# Shaping a nanobody against a putative endonuclease

Our target is a putative endonuclease from Flavobacteriales, possibly just one domain of it: MKNYYVYIIKCSDKSYYVGITNNIERRIFEHQEGIDPYSYTFKRRPIELMFKKEFINVDQAIQFEKQLKGWSRKKKEAIINNQWDKLSELSKNNQDSSTGSE

Our starting binder is a 120-residue nanobody: QVQLQESGGGLVQPGGSLRLSCTASESVFKNYDMGWYRQISGKERELVARIYLGFDVADYSDSVKGRFTITRDNTKNTVYLQMNSLKRGDTAVYYCNAENSNVYTTTNIWGQGTQVTVSS

Predicted complex (target, then binder):
Amino acid sequence: MKNYYVYIIKCSDKSYYVGITNNIERRIFEHQEGIDPYSYTFKRRPIELMFKKEFINVDQAIQFEKQLKGWSRKKKEAIINNQWDKLSELSKNNQDSSTGSE
Amino acid sequence: QVQLQESGGGLVQPGGSLRLSCTASESVFKNYDMGWYRQISGKERELVARIYLGFDVADYSDSVKGRFTITRDNTKNTVYLQMNSLKRGDTAVYYCNAENSNVYTTTNIWGQGTQVTVSS
Repeated sequence: MKNYYVYIIKCSDKSYYVGITNNIERRIFEHQEGIDPYSYTFKRRPIELMFKKEFINVDQAIQFEKQLKGWSRKKKEAIINNQWDKLSELSKNNQDSSTGSE
Repeated sequence: QVQLQESGGGLVQPGGSLRLSCTASESVFKNYDMGWYRQISGKERELVARIYLGFDVADYSDSVKGRFTITRDNTKNTVYLQMNSLKRGDTAVYYCNAENSNVYTTTNIWGQGTQVTVSS
């Protein structure tokens, strides 16, 4: 039975990277060791796992990753700090002002 | 004590409908992903549907997709499972579940279960 993870890592430059994997331990190890010199994280090590969420269906994991990549830094930090109710406040207004920051 | 309260189970004919309800405490509802699992007699407990905090994404098992719908009512701290086009194979004990995960731990809260029986 395959499980899928959507995750956030914090890079050395304080940026966040959102990824998806079916093996979270291996993927984090790969980021830390820098096995892909062309990856976003290669020059931004060390990295730290800040968030993970498990899915059974890959389609839902992909949808979650896509939405999470589009979130503002503030929204990502809210779920990293387990402050889901801050997200609920924004969802109650049925507006996504974070996408119109320009 | 009781952190999840389920209701709505019962006996229904094939092709019929039922709506299950699960009410959580405010703290659980605001901080946990809510869902439904079921246990068919002689089988392991399986995911039926889950709705995730902060997203308009619901996850369904293939066996119920298109027939069941999970929804949430934030004013009542309640999730619902609308079960349409019920089949004899849907007969099971249905459990409400609340799950919270961080990078190191996963916490699950389970309801007591409610019996759904699909029989003529």

The site spans the target's strand residues L49 to F55, the loop at I56 and N57, a helix running through Q60, F64 and Q67, and a patch around N82, W84 and D85. The nanobody meets it with all three CDR loops and some framework. Numbering is sequential along each chain, with no antibody scheme.

Everything we conclude about binding comes from computed structures, and nothing here is measured. Each round makes one edit to the current lead, the best design so far.

## Round 1: D56K

We begin with D56K in CDR2, and predicted affinity is essentially unchanged. The aspartate has no lasting hold on the target, and lysine only grazes target E102. With so little contact, reversing the charge seems to matter little, and we keep the starting design.

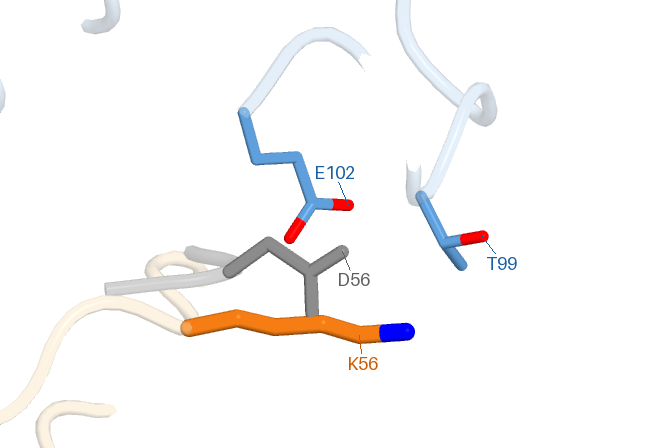
D56K with target T99 and E102, showing the old side chain in gray, the new one in orange and target residues in blue. Each close-up shows one of several predicted models, with close polar atoms joined by dashes; a bond that most other predictions lack is treated as absent in the text.

## Round 2: K30R

K30R, in CDR1, ranks about level with the current lead. Lysine rests against target D85. Arginine does too, and adds a hydrogen bond to that residue's backbone. The extra bond brings no evident benefit, so lysine stays.

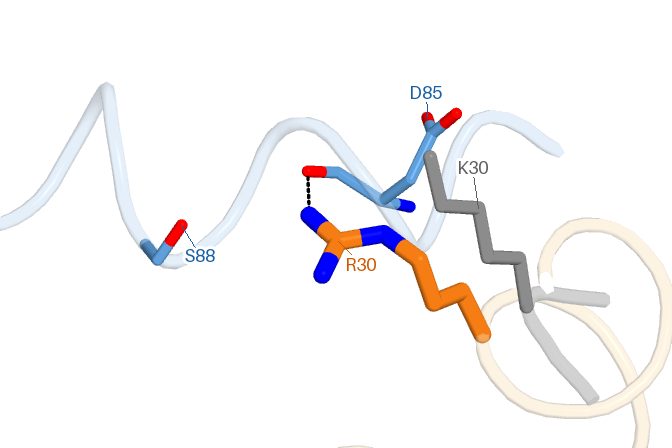
K30R with target D85 and S88.

## Round 3: F55Y

With F55Y in CDR2, predicted affinity decreases. Phenylalanine lies against target F64 and Q67. Tyrosine keeps both and reaches target Q63, while binder N31 picks up target D85. More contact, then, but a lower rank: perhaps the added hydroxyl is costly to bury beside a greasy surface.

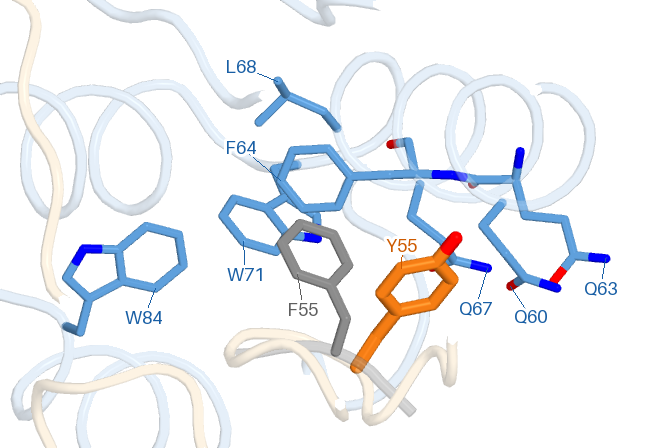
F55Y with target Q60, Q63, F64, Q67, L68, W71 and W84.

## Round 4: D59T

Next comes D59T, also in CDR2, and it ranks lower. Aspartate sits against target N57 and hydrogen-bonds to it, whereas threonine merely brushes target I56, N57 and Q60. This loop probably suits a carboxylate, which accepts hydrogen bonds well.

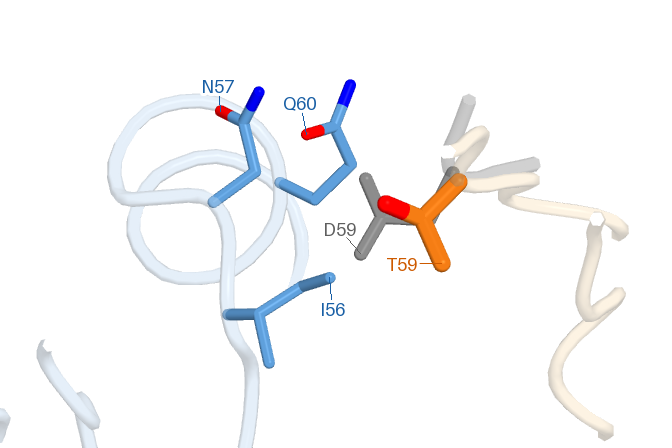
D59T with target I56, N57 and Q60.

## Round 5: L53T

Predicted affinity increases with L53T in CDR2. Both leucine and threonine touch target W84. The difference appears nearby, where binder N31 now leans on target D85 and hydrogen-bonds to its backbone. The smaller side chain may let CDR1 settle closer. We carry T53 forward.

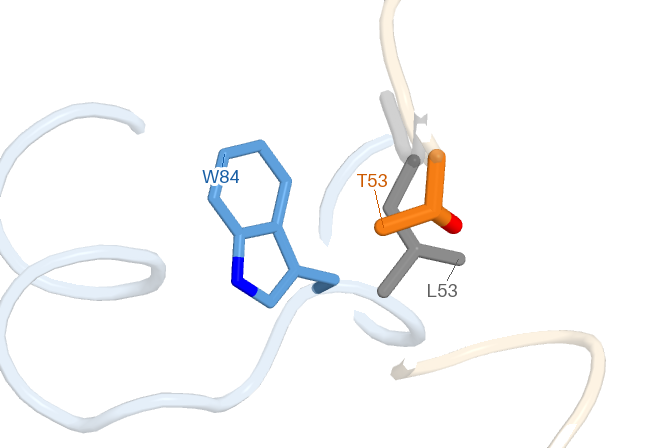
L53T with target W84.

## Round 6: D33E

D33E, in CDR1, ranks below the current lead. Glutamate keeps the salt bridge to target K53, and binder Y52 and F55 gain hydrophobic contacts. But binder N31 loses a hydrogen bond to the target W84 backbone, and binder D59 lets go of target N57. The longer side chain may preserve its bridge by shifting the rest of the interface.

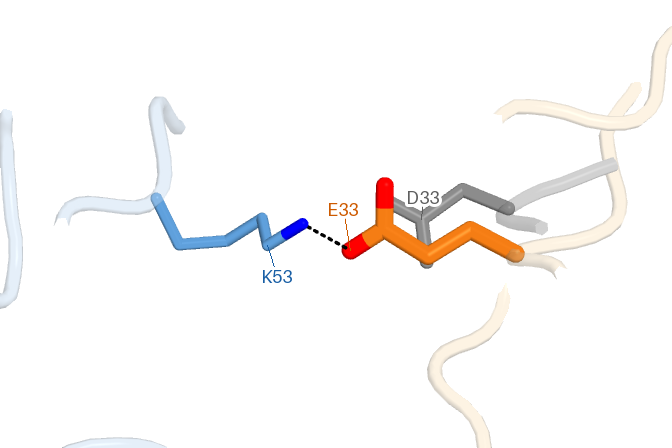
D33E with target K53.

## Round 7: A58S

Now A58S in CDR2, and the design ranks higher. Alanine and serine each just skim target Q60, so direct contact does not explain it. Elsewhere, binder Y52 gains a hydrogen bond to the target E54 backbone and meets target F64, while binder N31 meets target W84. Serine may subtly adjust the loop. S58 joins the current lead.

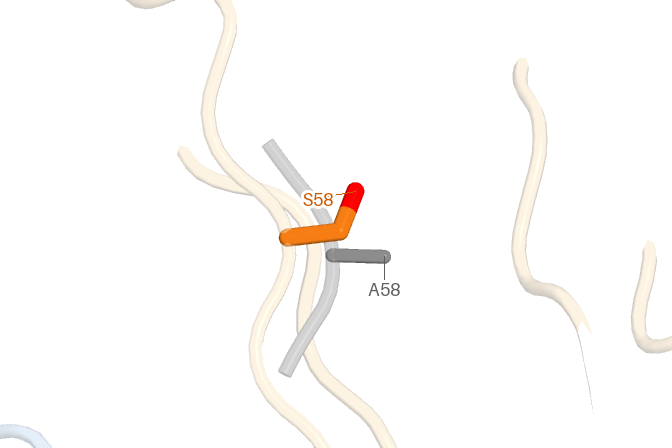
A58S, with no target residue near enough to be drawn.

## Round 8: N31Q

For N31Q in CDR1, predicted affinity increases. Asparagine touches target W84 and hydrogen-bonds to the target D85 backbone. Glutamine stays against W84 but bonds instead to the backbones of target N82 and W84, and to the N82 side chain. Its extra reach plausibly suits this patch, although binder T53 loses touch with W84. We adopt Q31.

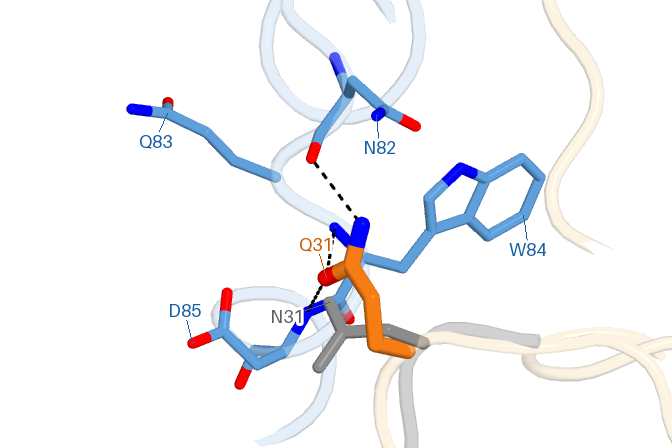
N31Q with target N82, Q83, W84 and D85.

## Round 9: Q31R

At the same position, Q31R ranks lower. Arginine keeps the contact with target W84 and the bond to the target N82 backbone, and forms a salt bridge with target D85. It gives up glutamine's other hydrogen bonds. The bulky guanidinium group may fit less comfortably, and an exposed salt bridge often earns little.

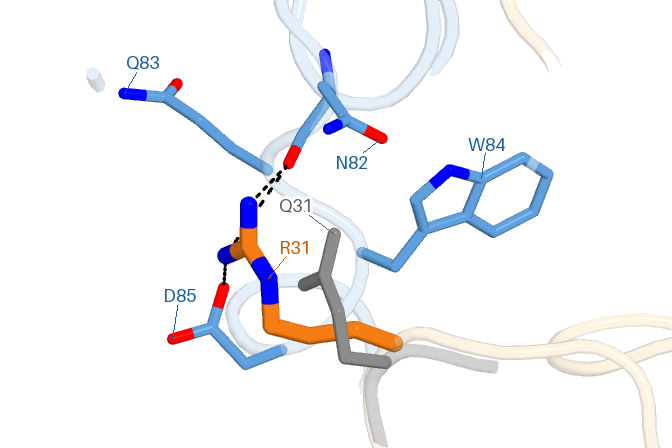
Q31R with target N82, Q83, W84 and D85.

## Round 10: Y52L

Y52L in CDR2 brings a large decrease in predicted affinity. Tyrosine lies against target K53, F55 and F64 and hydrogen-bonds to the target E54 backbone. Leucine touches the same side chains but cannot make that bond. It also lacks the broad ring, which likely fits better among the target's aromatics.

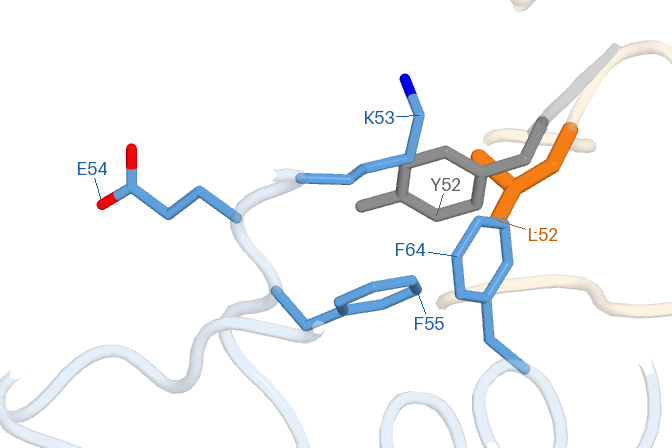
Y52L with target K53, E54, F55 and F64.

## Round 11: Y104L

Moving to CDR3, Y104L ranks far lower. Neither residue holds a consistent contact with the target, yet binder Q31 loses its hydrogen bonds to target N82. The tyrosine may support the binder's own loop arrangement, though the contacts cannot establish that.

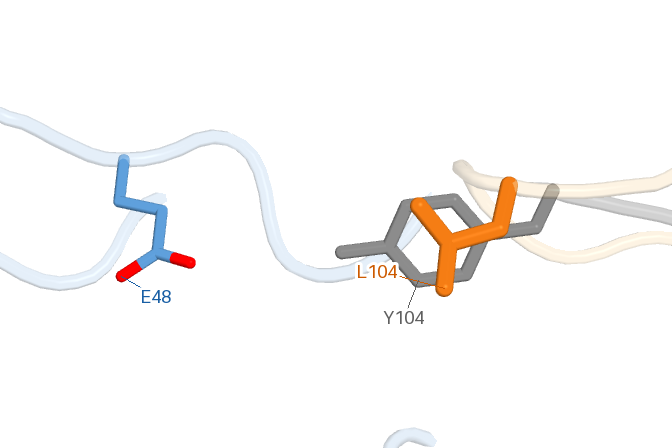
Y104L with target E48.

## Round 12: D59Y

With D59Y, predicted affinity decreases sharply. In the current lead, aspartate hydrogen-bonds to the backbones of target I56 and N57, and to the N57 side chain. Tyrosine touches both residues without those bonds. Binder L47 also loses target I56, and binder Y52 loses target E54 and F64. As with threonine, the carboxylate seems to be missed, and here bulk probably adds to the damage.

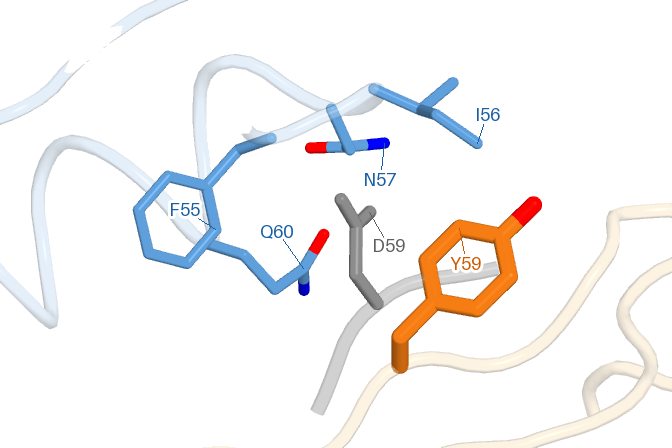
D59Y with target F55, I56, N57 and Q60.

## Round 13: Q31K

Q31K leaves predicted affinity about where it was. Lysine keeps the contact with target W84 but none of glutamine's hydrogen bonds, so those bonds cannot be the whole story. A long, slender side chain beside the tryptophan may be what counts. We stay with glutamine.

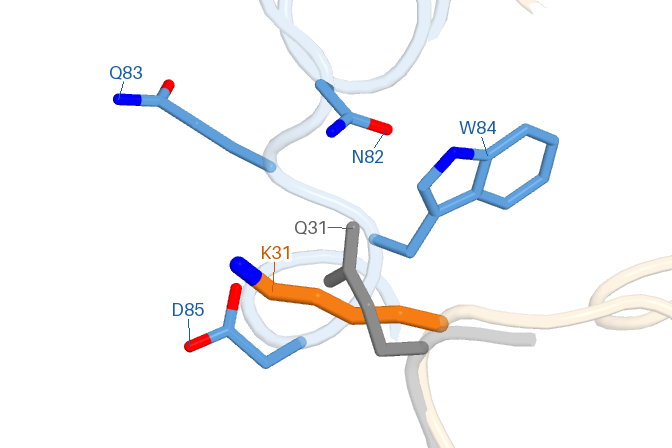
Q31K with target N82, Q83, W84 and D85.

## Round 14: F55I

F55I ranks far below the current lead. By now the binder's phenylalanine nestles among target F64, Q67, L68, W71 and W84. Isoleucine picks up the target's own F55 but loses L68 and W84, and neighboring CDR2 contacts fall away. Taken with the tyrosine result, this suggests a pocket suited to a flat, wholly nonpolar ring.

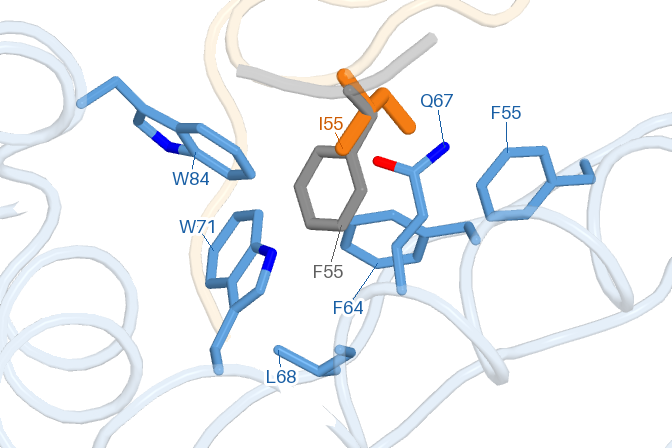
Binder F55I with target F55, F64, Q67, L68, W71 and W84.

## Round 15: G54F

Predicted affinity decreases when we make G54F in CDR2. Glycine hardly reaches target W71 and L87, while phenylalanine presses against both, and against target S88. Meanwhile, binder K30 loses target D85, and binder Q31 loses its bonds to target N82. The ring may push CDR1 aside, or the loop may need glycine's flexibility.

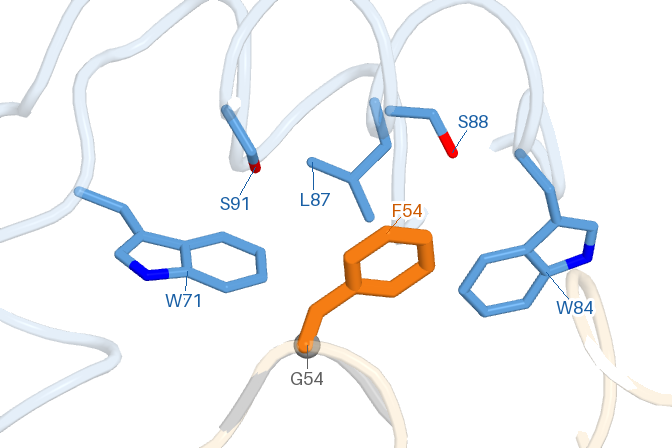
G54F with target W71, W84, L87, S88 and S91.

## Round 16: Y52K

Y52K ranks much lower. Lysine reproduces tyrosine's contacts with target K53, F55 and F64, and even the hydrogen bond to the target E54 backbone, though binder D56 loses its bond to target Q67. What lysine and leucine both lack is the aromatic ring, which points to its importance. A positive charge beside target K53 may also hurt.

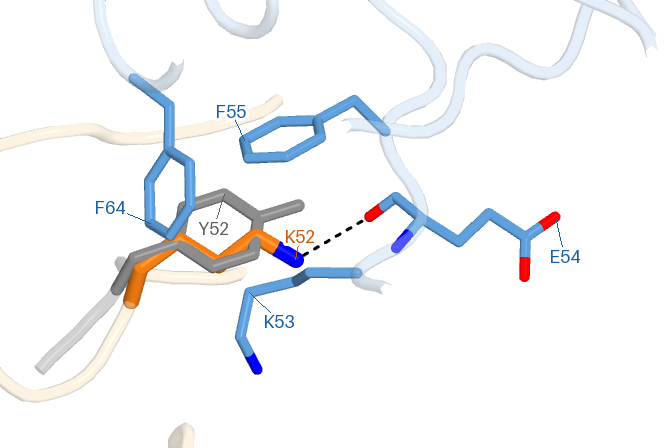
Y52K with target K53, E54, F55 and F64.

## Round 17: D56F

Back at binder position 56, D56F decreases predicted affinity. The backbone here hydrogen-bonds to target Q67 with either side chain, and binder T53 regains target W84, so the contacts offer no explanation. Since lysine was tolerated earlier, this position may simply prefer a polar residue.

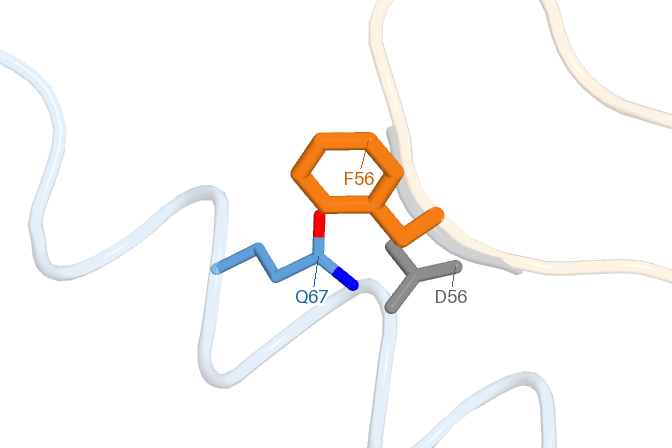
D56F with target Q67.

## Round 18: D33N

The design ranks lower with D33N. The neutral amide gives up the salt bridge to target K53 and touches target W84 instead, with contacts gained and lost across the interface. Alongside the glutamate result, this suggests that both charge and length matter.

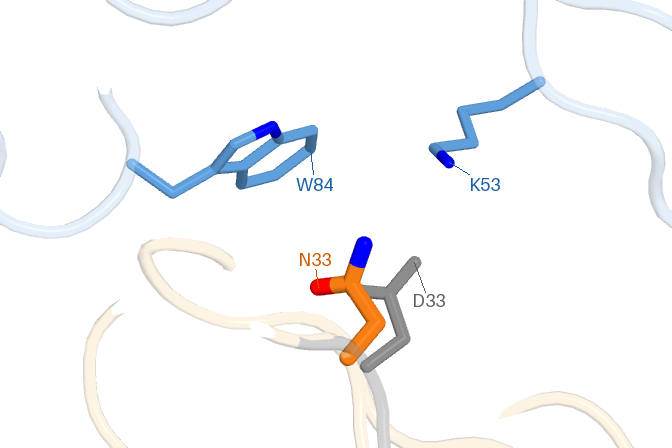
D33N with target K53 and W84.

## Round 19: K30R

We revisit K30R on the current lead, and predicted affinity decreases. Arginine again hydrogen-bonds to the target D85 backbone, but now loses the snug contact that lysine has with that residue. An edit that was neutral earlier can evidently depend on its surroundings.

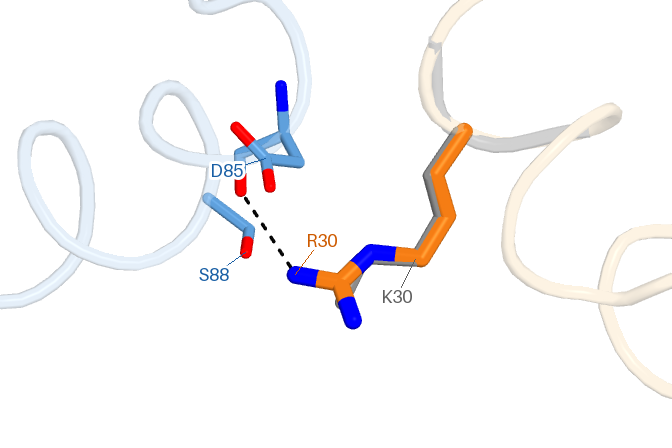
K30R with target D85 and S88.

## What this target wants

The best design overall carries L53T, A58S and N31Q: QVQLQESGGGLVQPGGSLRLSCTASESVFKQYDMGWYRQISGKERELVARIYTGFDVSDYSDSVKGRFTITRDNTKNTVYLQMNSLKRGDTAVYYCNAENSNVYTTTNIWGQGTQVTVSS

It ranks far higher than the starting nanobody, and its interface is predicted with confidence.

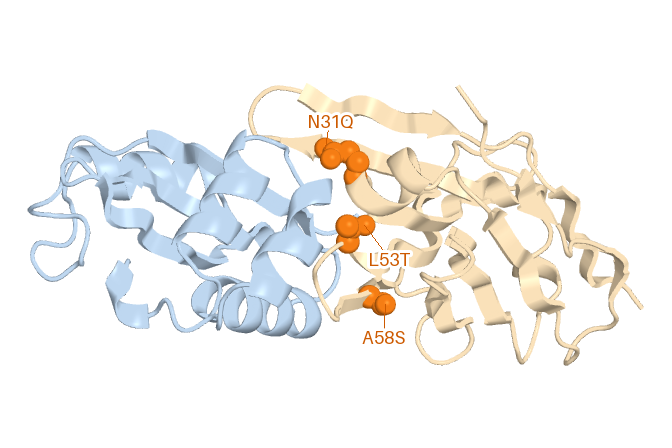
The final complex, with the target in pale blue, the binder in pale orange and the changed side chains as orange spheres.

The predictions favor an aromatic core in CDR2: binder F55 in the pocket lined by target F64, L68, W71 and W84, and binder Y52 against target K53, F55 and F64. Around it they favor short acidic side chains, with binder D33 pairing with target K53 and binder D59 bonding to the target's I56 and N57 loop. Binder position 31 does best with glutamine, or about equally lysine, beside target W84.

In supporting roles, the models prefer the binder's small G54, T53 and S58, along with K30, a polar residue at 56, and Y104. Binder L47, V57, Y60, K65, N100 and V103 also touch the target, but remain untested.

The predictions argue against replacing the core rings, resizing or neutralizing the key aspartates, and adding bulk at binder positions 54 or 59. An extra contact often coincides with losses elsewhere, so judge each edit by the whole predicted interface.